Binder variants on a Bacillales phospholipase/carboxylesterase

The surface covered here is a mostly nonpolar patch with acidic residues around it, formed by loops, the edge of a strand and one helix of the target. The target is a phospholipase/carboxylesterase from Bacillales, and the sequence shown may be a single domain of it. The binder is a 63-residue minibinder: a loop, three helices and a short tail. Everything reported below, structures and outcomes alike, is what a structure prediction model expects, not a measurement, and real binding may differ.

Target sequence: MQDTYYYEVKTPQNYDENKEYPILFAFHGIGHHEEFAWINFGGIMDDFIVVGVRGDMEYKNGYAYYHLEDFGKPDMETFDDCMKKMPAFIKDVIDEYPVDENHVYLGGFSQGAILSNALAMVMGDEIAGIVSMNGYVPEFLEERYGVKDVTHLDVFLSDGREDELFPPEVGRKNEKYFKEKGADVTYTTYETAHAVGDENKADVARWLLEKL
Starting binder: SYYDFFKGATPALEDALHQLARPTFRGVSNEEIAKIQQELSAKLNPDDQEKLKKFHDFLVKYF

The predicted pose of the binder on its target:
């Protein structure tokens, strides 16, 4: 019980438990909170079940899903633990709601984007698509966890052109990685730093709704 | 970028950058990081003090 994540769920207006709905799990950046979901994915909340997932570790005034050993280097003990627990948590939440299992999405920023990338590759056809903003794809995924076929996967990748942590050349590597795996990739950059602006959020909402 | 702070750094600055970054990545409070920055800065020449200050601002902004 205490090995699960705190989360909040918002369901669409005129919610009918006899209908099936697409779902998006939202993952915040290091030191942030589950409210990331409403701030960044508000544009889909009339149509999607949206799950704001809080990291299970404290980090300064917020939370994290895993600790950092160094810049761009996860603490592998806590990263492994997250990769073990999060798929089970996602499945448990899906079982609690009337989910259209053909439309399960992950959406994240920074640490949450890195996690979304990793989960999509290891969960395979359980995930229909991801929104991955300002992150990277860990190099150790295949060797450490193995990766599944993701030729079905729809991927929205974005970066800020002035991002001092993950500049656009990181995003182009991410784009290349997913395309080489056969995923359907949309890659966009915005005139922002390490942040998600209003244009980014609007494009994400439109992209997600077009998948339904 | 993060690594740009280390390019061309003196040995003293490079050591200070690492001593500030490690506790930051471990989630040590911003108040304690500020104390560490002040202590490290006191041992540096003025140019390196300015570079450490910019690095500190970068870490606080993003971590």
């Amino acid at each position: 019980m205490q090995d699960t994540y705190y989360y909040e769920v918002k369901t669409p207006q005129n919610y009918d438990e006899n209908k099936e709905y697409p779902i998006l799990f939202a993952f915040h950046g290091i030191g942030h909170h589950e409210e990331f979901a409403w701030i960044n994915f508000g544009g889909i909340m009339d149509d999607f079940i949206v799950v704001g997932v809080r990291g299970d570790m404290e980090y300064k005034n917020g939370y994290a899903y895993y600790h950092l050993e160094d810049f761009g280097k996860p603490d592998m003990e806590t990263f492994d633990d997250c990769m073990k627990k999060m798929p089970a948590f996602i499945k448990d939440v899906i079982d609690e709601y009337p989910v259209d299992e053909n439309h399960v999405y992950l959406g994240g920023f920074s640490q949450g984007a890195i996690l979304s990338n990793a989960l999509a590759m290891v969960m395979g056809d359980e995930i229909a698509g991801i929104v991955s903003m300002n992150g990277y794809v860990p190099e150790f995924l295949e060797e450490r966890y193995g990766v599944k076929d993701v030729t079905h996967l729809d991927v929205f990748l974005s970066d800020g052109r002035e991002d001092e942590l993950f500049p656009p050349e990181v995003g182009r590597k991410n784009e290349k990685y997913f395309k080489e795996k056969g995923a359907d990739v949309t890659y966009t950059t915005y005139e922002t730093a390490h942040a998600v602006g209003d244009e980014n959020k609007a494009d994400v909402a439109r992209w997600l709704l077009e998948k339904l | 970028s993060y690594y740009d702070f280390f390019k061309g750094a003196t040995p003293a600055l490079e050591d200070a950058l690492h001593q500030l970054a490690r506790p930051t990545f471990r989630g040590v409070s911003n108040e304690e990081i500020a104390k560490i920055q002040q202590e490290l800065s006191a041992k540096l020449n003025p140019d390196d003090q300015e570079k450490l200050k910019k690095f500190h601002d970068f870490l606080v902004k993003y971590f």

At the centre of the patch is target F71, with L68 and D70 on one side and E164 and L165 on the other. In the starting model, binder Y2, Y3, F25 and F63 all rest against F71. Binder F58 and Y62 cover E164 and L165, and R26 forms a salt bridge with target E69. The starting binder is the first current lead.

Variant 1. The swaps are Y3I, in the N-terminal loop, and N30E, on helix 2. In the current lead, Y3 lies against target F71 and N30 hydrogen-bonds to target K60. Y3I/N30E is a predicted loss for binding, so the lead stays. Neither I3 nor E30 keeps a steady contact, and F63 also lets go of L68 and F71. Losing an aromatic ring beside F71 may contribute, but the pair doesn't show which swap matters more.

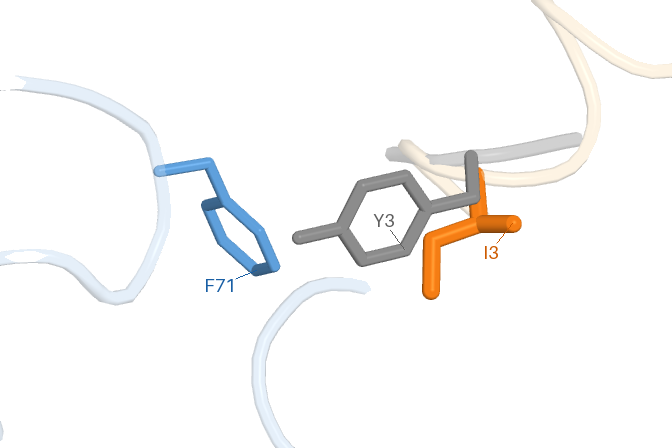
Close-up of Y3I near target F71, with the old side chain in gray, the new one in orange and the target in blue. Here and below, any dashes link polar atoms that lie close in one sampled model; a bond that most other predictions lack is treated as absent in the text.

Variant 2. The swap is F58M, on helix 3, where F58 packs against target E164 and L165. As for F58M, the binder is predicted to end up binding about as well as before, and the lead is unchanged. M58 only grazes the same two residues, while R26 gains a hydrogen bond to the backbone of E69 and F63 reaches I30. The large ring at 58 seems dispensable, probably because neighbouring contacts make up for it.

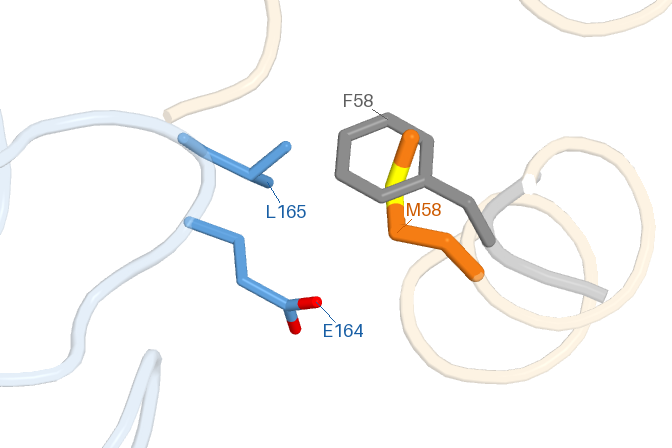
Close-up of F58M beside target E164 and L165.

Variant 3. The swap is F63A, in the C-terminal tail. F63 packs against target L68, F71 and L165, and its backbone hydrogen-bonds to K60. Against the target, the F63A form is expected to perform far worse than the current lead, which is kept. The backbone bond to K60 survives, but the side chain's packing is gone, as are the hydrogen bonds from N30 to K60 and from Y62 to E164. Alanine is probably too small to cover this nonpolar ground.

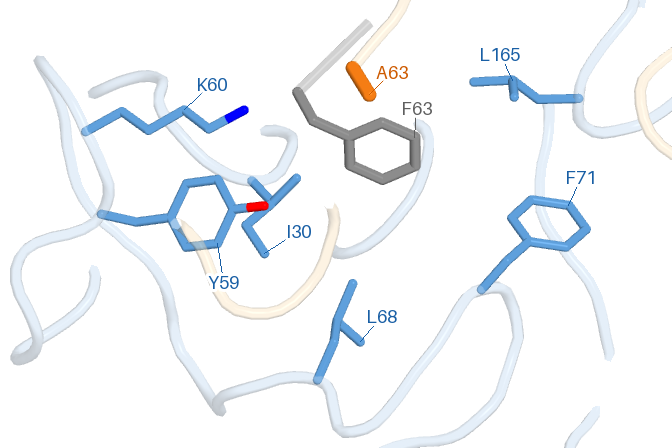
Close-up of F63A among target I30, Y59, K60, L68, F71 and L165.

Variant 4. The swap is Y62K, near the end of helix 3. Y62 hydrogen-bonds to target E164 and packs against E164, L165 and H194. Y62K is likely, relative to the current lead, strongly detrimental to binding the target, and it is not carried forward. The model can't place the complex with confidence, so there are no new contacts to read. Lysine could in principle pair with the acidic E164, but it lacks the aromatic ring that covers L165 and H194.

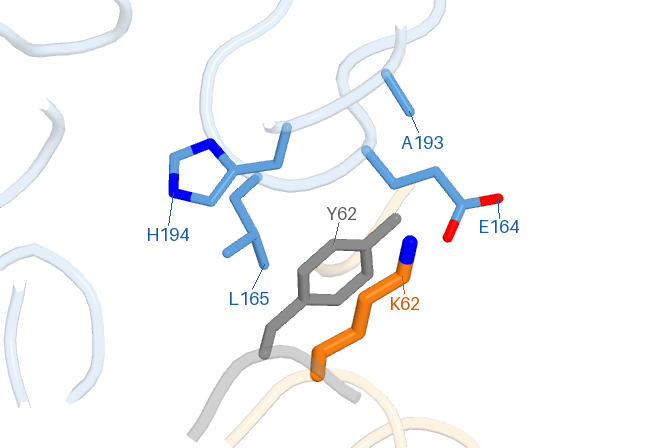
Close-up of Y62K near target E164, L165, A193 and H194.

Variant 5. The swap is Y2I, in the N-terminal loop, where Y2 packs against target F71. What Y2I produces, where the target is concerned, is weaker predicted binding, and the lead stands. I2 still touches F71, adds L165 and makes a backbone-to-backbone hydrogen bond with E164. Y3 also gains P167 and V170, but F63 loses L68 and F71, and Y62 loses H194. The rearranged packing may cost more than it returns.

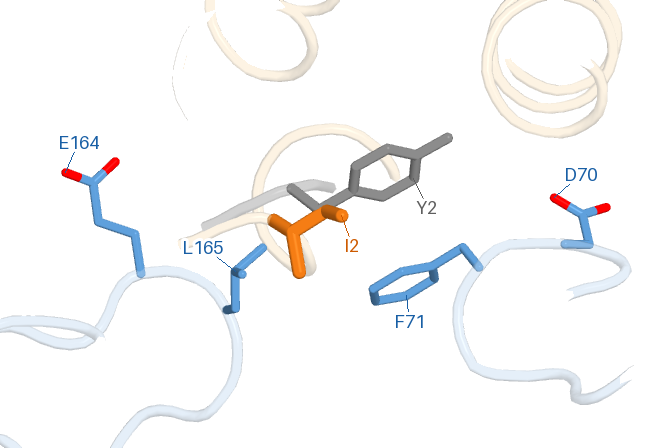
Close-up of Y2I around target D70, F71, E164 and L165.

Variant 6. The swaps are S1A, at the N-terminus, and F25H, on helix 1. S1 only brushes target E164, while F25 packs against L68, D70 and F71. S1A/F25H is a large predicted loss for binding, and the lead remains. A1 now rests on E164. H25 hydrogen-bonds to D70 and keeps F71 but no longer touches L68. A more polar ring probably suits the nonpolar L68 poorly, though the two swaps can't be separated.

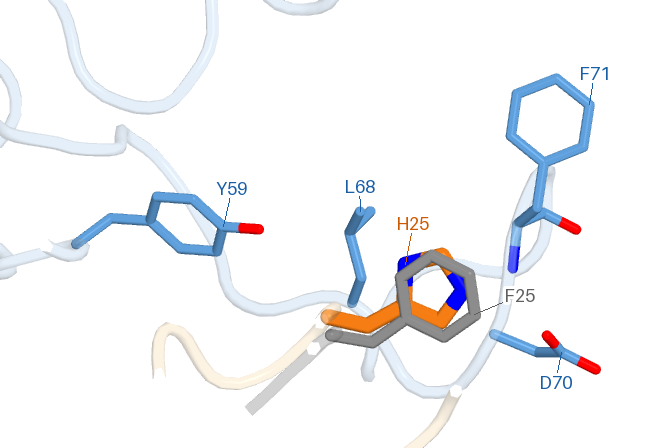
Close-up of F25H near target Y59, L68, D70 and F71.

Variant 7. The swaps are Y3F, in the N-terminal loop, and F58A, on helix 3. Y3 packs against target F71, and F58 against E164 and L165. As for Y3F/F58A, the binder is predicted to end up binding better, and this pair becomes the current lead. The pose shifts: F3 now packs against F71, G72, Y136 and F166, while A58 only skims L165. Y2 moves from F71 to K173, and D4 reaches P167 but sits near the like-charged E169. A fully nonpolar ring may suit the pocket around F3, but no variant isolates Y3F from F58A.

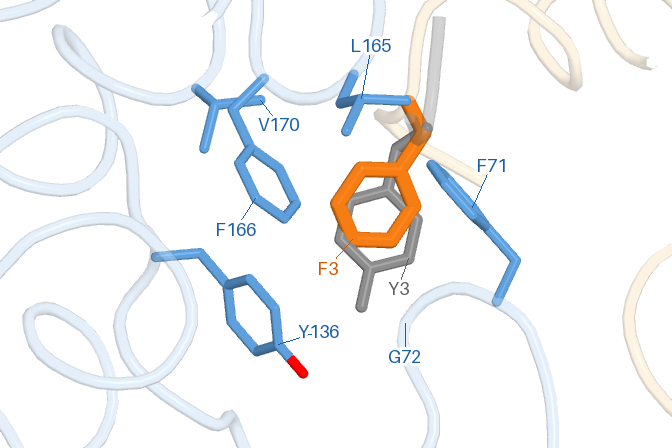
Close-up of Y3F, with the old binder laid onto the new pose, near target F71, G72, Y136, L165, F166 and V170.

Variant 8. The swap is Y62I, on helix 3. In the new lead, Y62 packs against target E164, L165 and H194, and hydrogen-bonds both to E164 and to the backbone of H194. Against the target, the Y62I form is expected to perform far worse than the current lead, which is kept. I62 still packs against L165 and H194 but makes neither hydrogen bond. Isoleucine has no polar group to replace tyrosine's hydroxyl, which probably matters here.

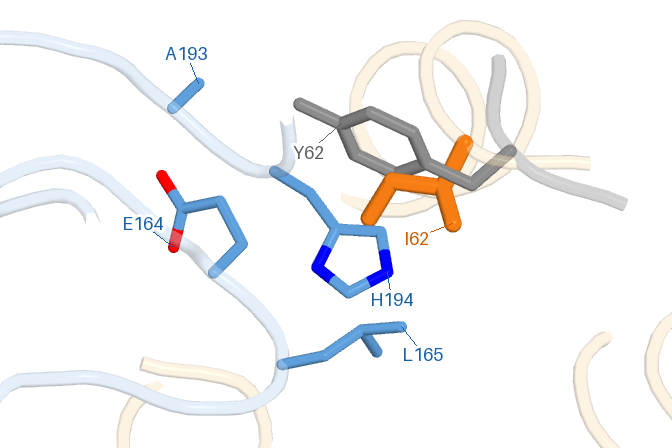
Close-up of Y62I near target E164, L165, A193 and H194.

Variant 9. The swap is Y62R, at the same helix 3 position, with the same tyrosine contacts at stake. Y62R is likely, relative to the current lead, strongly detrimental to binding the target, and the lead stays. Again the model settles on no reliable placement. A positive charge facing E164 evidently doesn't stand in for tyrosine's combination of ring and hydroxyl.

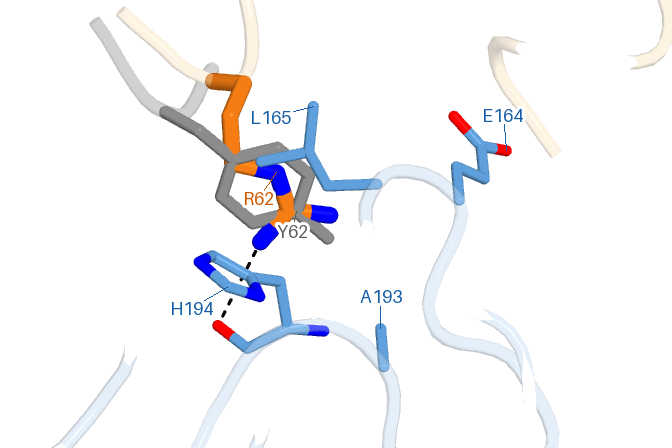
Close-up of Y62R near target E164, L165, A193 and H194.

Variant 10. The swaps are F3L and F5K, both in the N-terminal loop. F3 packs against target F71, G72, Y136 and F166, and F5 against E164. What F3L/F5K produces, where the target is concerned, is much weaker predicted binding, and it is set aside. The pose shifts, L3 loses all steady contact, and K5 moves to P167. D4 gains a salt bridge with K173, which doesn't rescue the design. Losing the ring at 3 is a likely factor, but F5K changes alongside it.

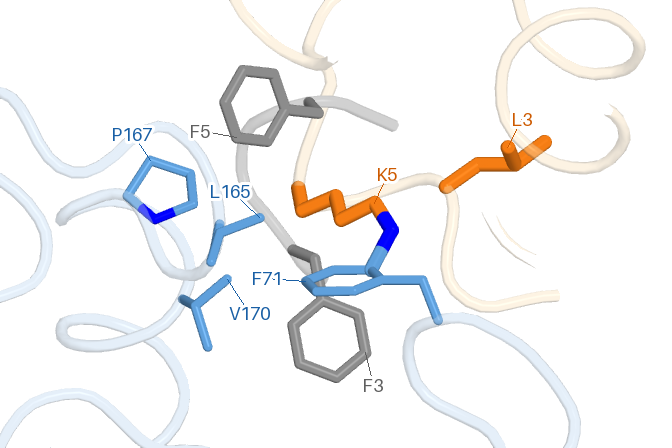
Close-up of F3L and F5K, with the old binder laid onto the new pose, near target F71, L165, P167 and V170.

Variant 11. The swap is Y2F, in the N-terminal loop, where Y2 now packs against target E139, V170 and K173. Y2F is a large predicted loss for binding, so the lead holds. The pose shifts, and F2 turns to F71, E164 and L165, while F3 loses G72 and F166. Phenylalanine lacks the hydroxyl, which may be what suits tyrosine to the charged surroundings of E139 and K173.

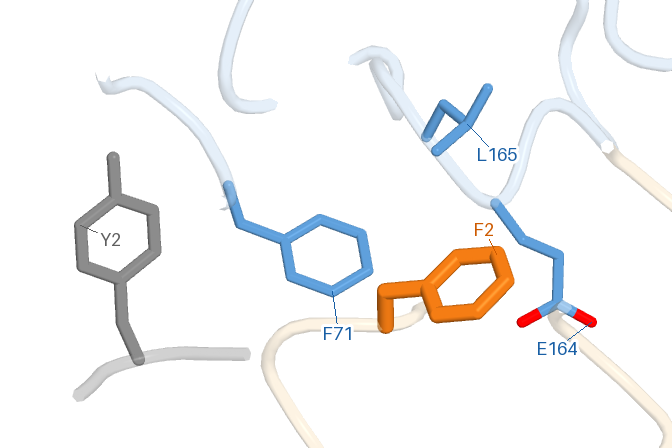
Close-up of Y2F, with the old binder laid onto the new pose, near target F71, E164 and L165.

Variant 12. The swap is F25M, on helix 1, where F25 packs against target L68, D70 and F71. As for F25M, the binder is predicted to end up binding better, and it becomes the current lead. M25 keeps L68 and D70 but gives up F71, which binder A21 now touches. The backbone bond from F63 to Y59 is lost. Methionine is nonpolar and flexible, which may suit L68, though the contacts alone don't fully explain the gain.

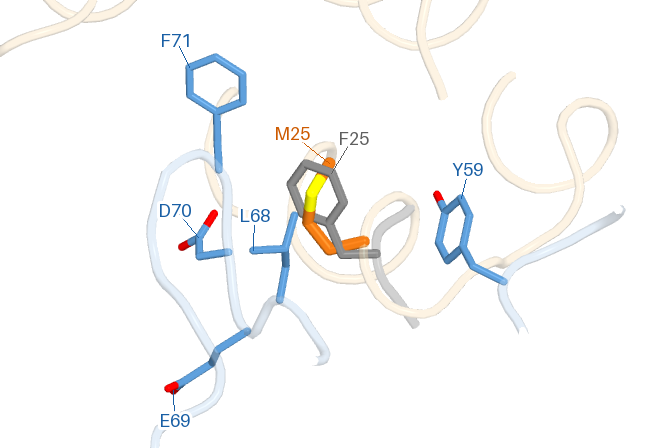
Close-up of F25M near target Y59, L68, E69, D70 and F71.

Variant 13. The swaps are R26Q, on helix 1, and F63W, in the C-terminal tail. R26 now only grazes target Y59, while F63 packs against I30 and L165 and its backbone hydrogen-bonds to K60. Against the target, the R26Q/F63W form is expected to perform far worse than the current lead, which stays. W63 keeps I30 and the K60 bond and gains L68 and F71, but loses L165. Y2 and Y62 also lose their hydrogen bonds to E139 and E164. The larger ring may disturb its neighbours, though R26Q can't be ruled out.

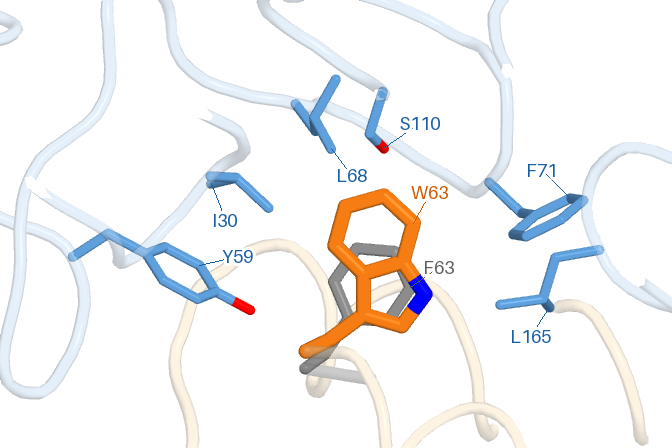
Close-up of F63W near target I30, Y59, L68, F71, S110 and L165.

Variant 14. The swaps are A21V, on helix 1, and L59A, on helix 3. A21 packs against target F71, and L59 barely reaches it. A21V/L59A is likely, relative to the current lead, strongly detrimental to binding the target, and is dropped. V21 stays on F71 and A59 touches nothing steadily, while F3 loses G72, F6 loses F71 and H18 loses its hydrogen bond to D70. The direct contacts change too little to explain so large a drop.

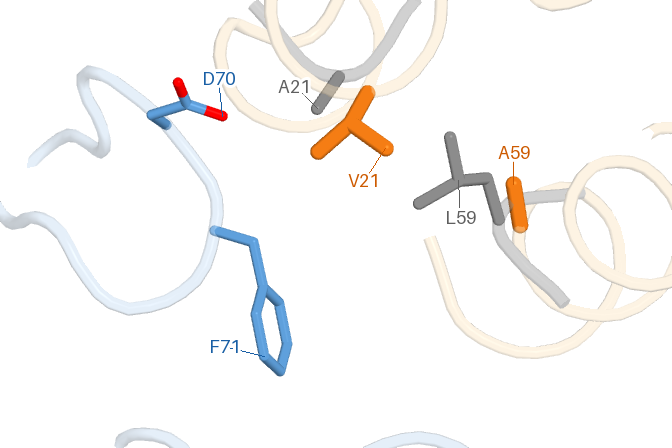
Close-up of A21V and L59A near target D70 and F71.

Variant 15. The swaps are G27E, in the loop after helix 1, and F55D, on helix 3. G27 lightly touches target Y59 and K60, and F55 packs against F71. What G27E/F55D produces, where the target is concerned, is much weaker predicted binding, so the lead is unchanged. No trustworthy placement emerges. A charged aspartate is a poor match for the aromatic F71, a likely part of the problem, but G27E may share the blame.

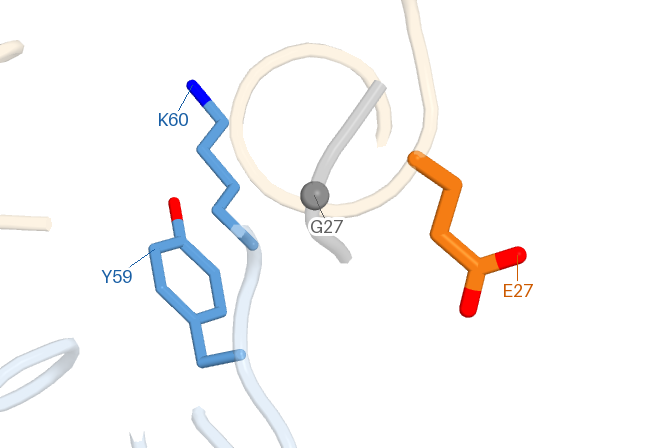
Close-up of G27E, with the variant laid onto the earlier design's pose, near target Y59 and K60.

Variant 16. The swap is A58I, on helix 3, where A58 only skims target E164 and L165. A58I is predicted to be binding-neutral, and the lead is retained. I58 packs against E164, but Y2 loses its hydrogen bond to E139, and F6 and A21 lose F71. The added bulk probably gains about as much as it gives away.

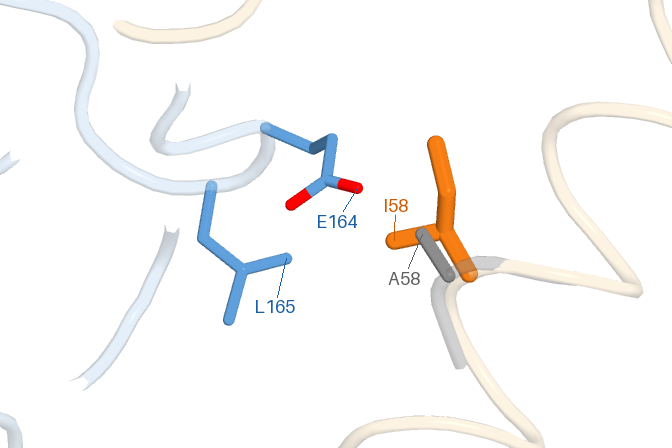
Close-up of A58I near target E164 and L165.

Variant 17. The swap is F55W, on helix 3, where F55 packs against target F71. As for F55W, the binder is predicted to end up binding about as well as before, and the lead stays. W55 remains on F71 and F3 adds V170, while Y2 loses E139, D4 loses P167 and F6 loses F71. One aromatic ring replaces another against F71, which probably explains the small effect.

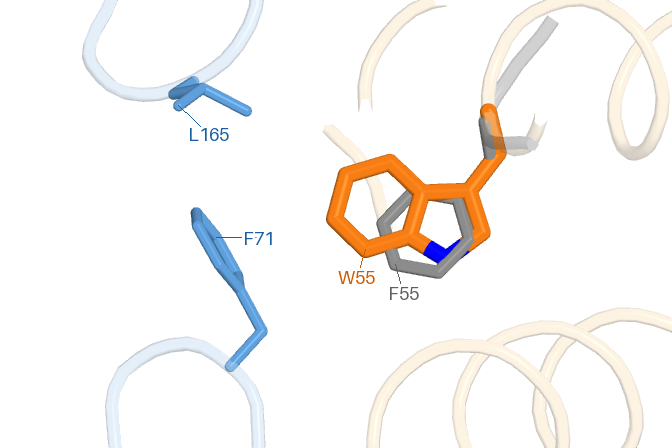
Close-up of F55W near target F71 and L165.

The overall best is therefore the starting binder with Y3F, F58A and F25M, predicted to bind better than the start.

Final binder: SYFDFFKGATPALEDALHQLARPTMRGVSNEEIAKIQQELSAKLNPDDQEKLKKFHDALVKYF

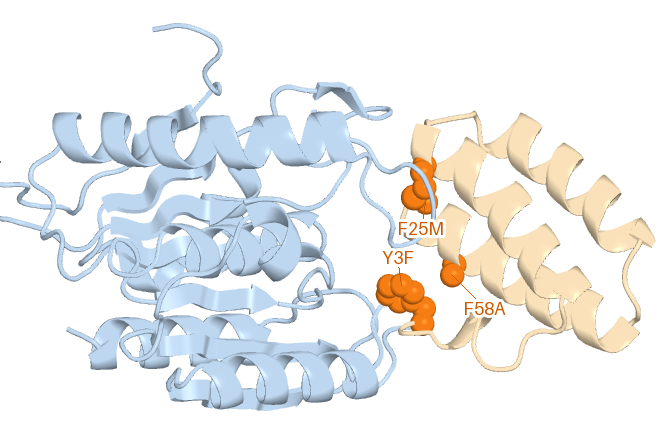
The whole final complex, with the target in pale blue, the binder in pale orange and the side chains that differ from the start as orange spheres.

What this target wants from a binder, as far as the predictions favor anything, is aromatic cover over F71 and L165 with a few well-placed polar groups at the rim. Binder position 62 gives the clearest lesson: tyrosine is favored, and lysine, arginine and isoleucine each cost a great deal. Position 2 also favors tyrosine, since both isoleucine and phenylalanine lose ground.

Position 63 needs a large nonpolar side chain. Alanine alone fails badly, and tryptophan fares no better, though only tested beside R26Q. At position 3 an aromatic ring looks best: phenylalanine is in the final design, while isoleucine and leucine both appear in losing pairs. At position 25, methionine improves on phenylalanine near L68, and histidine does poorly in a pair.

Position 55 accepts either phenylalanine or tryptophan against F71, and an acidic residue there looks risky. Position 58 is forgiving: methionine matches phenylalanine, and isoleucine matches alanine. The predictions favor leaving such tolerant sites for last, protecting the rings at 2, 62 and 63, and not expecting a charge aimed at E164 to replace tyrosine 62.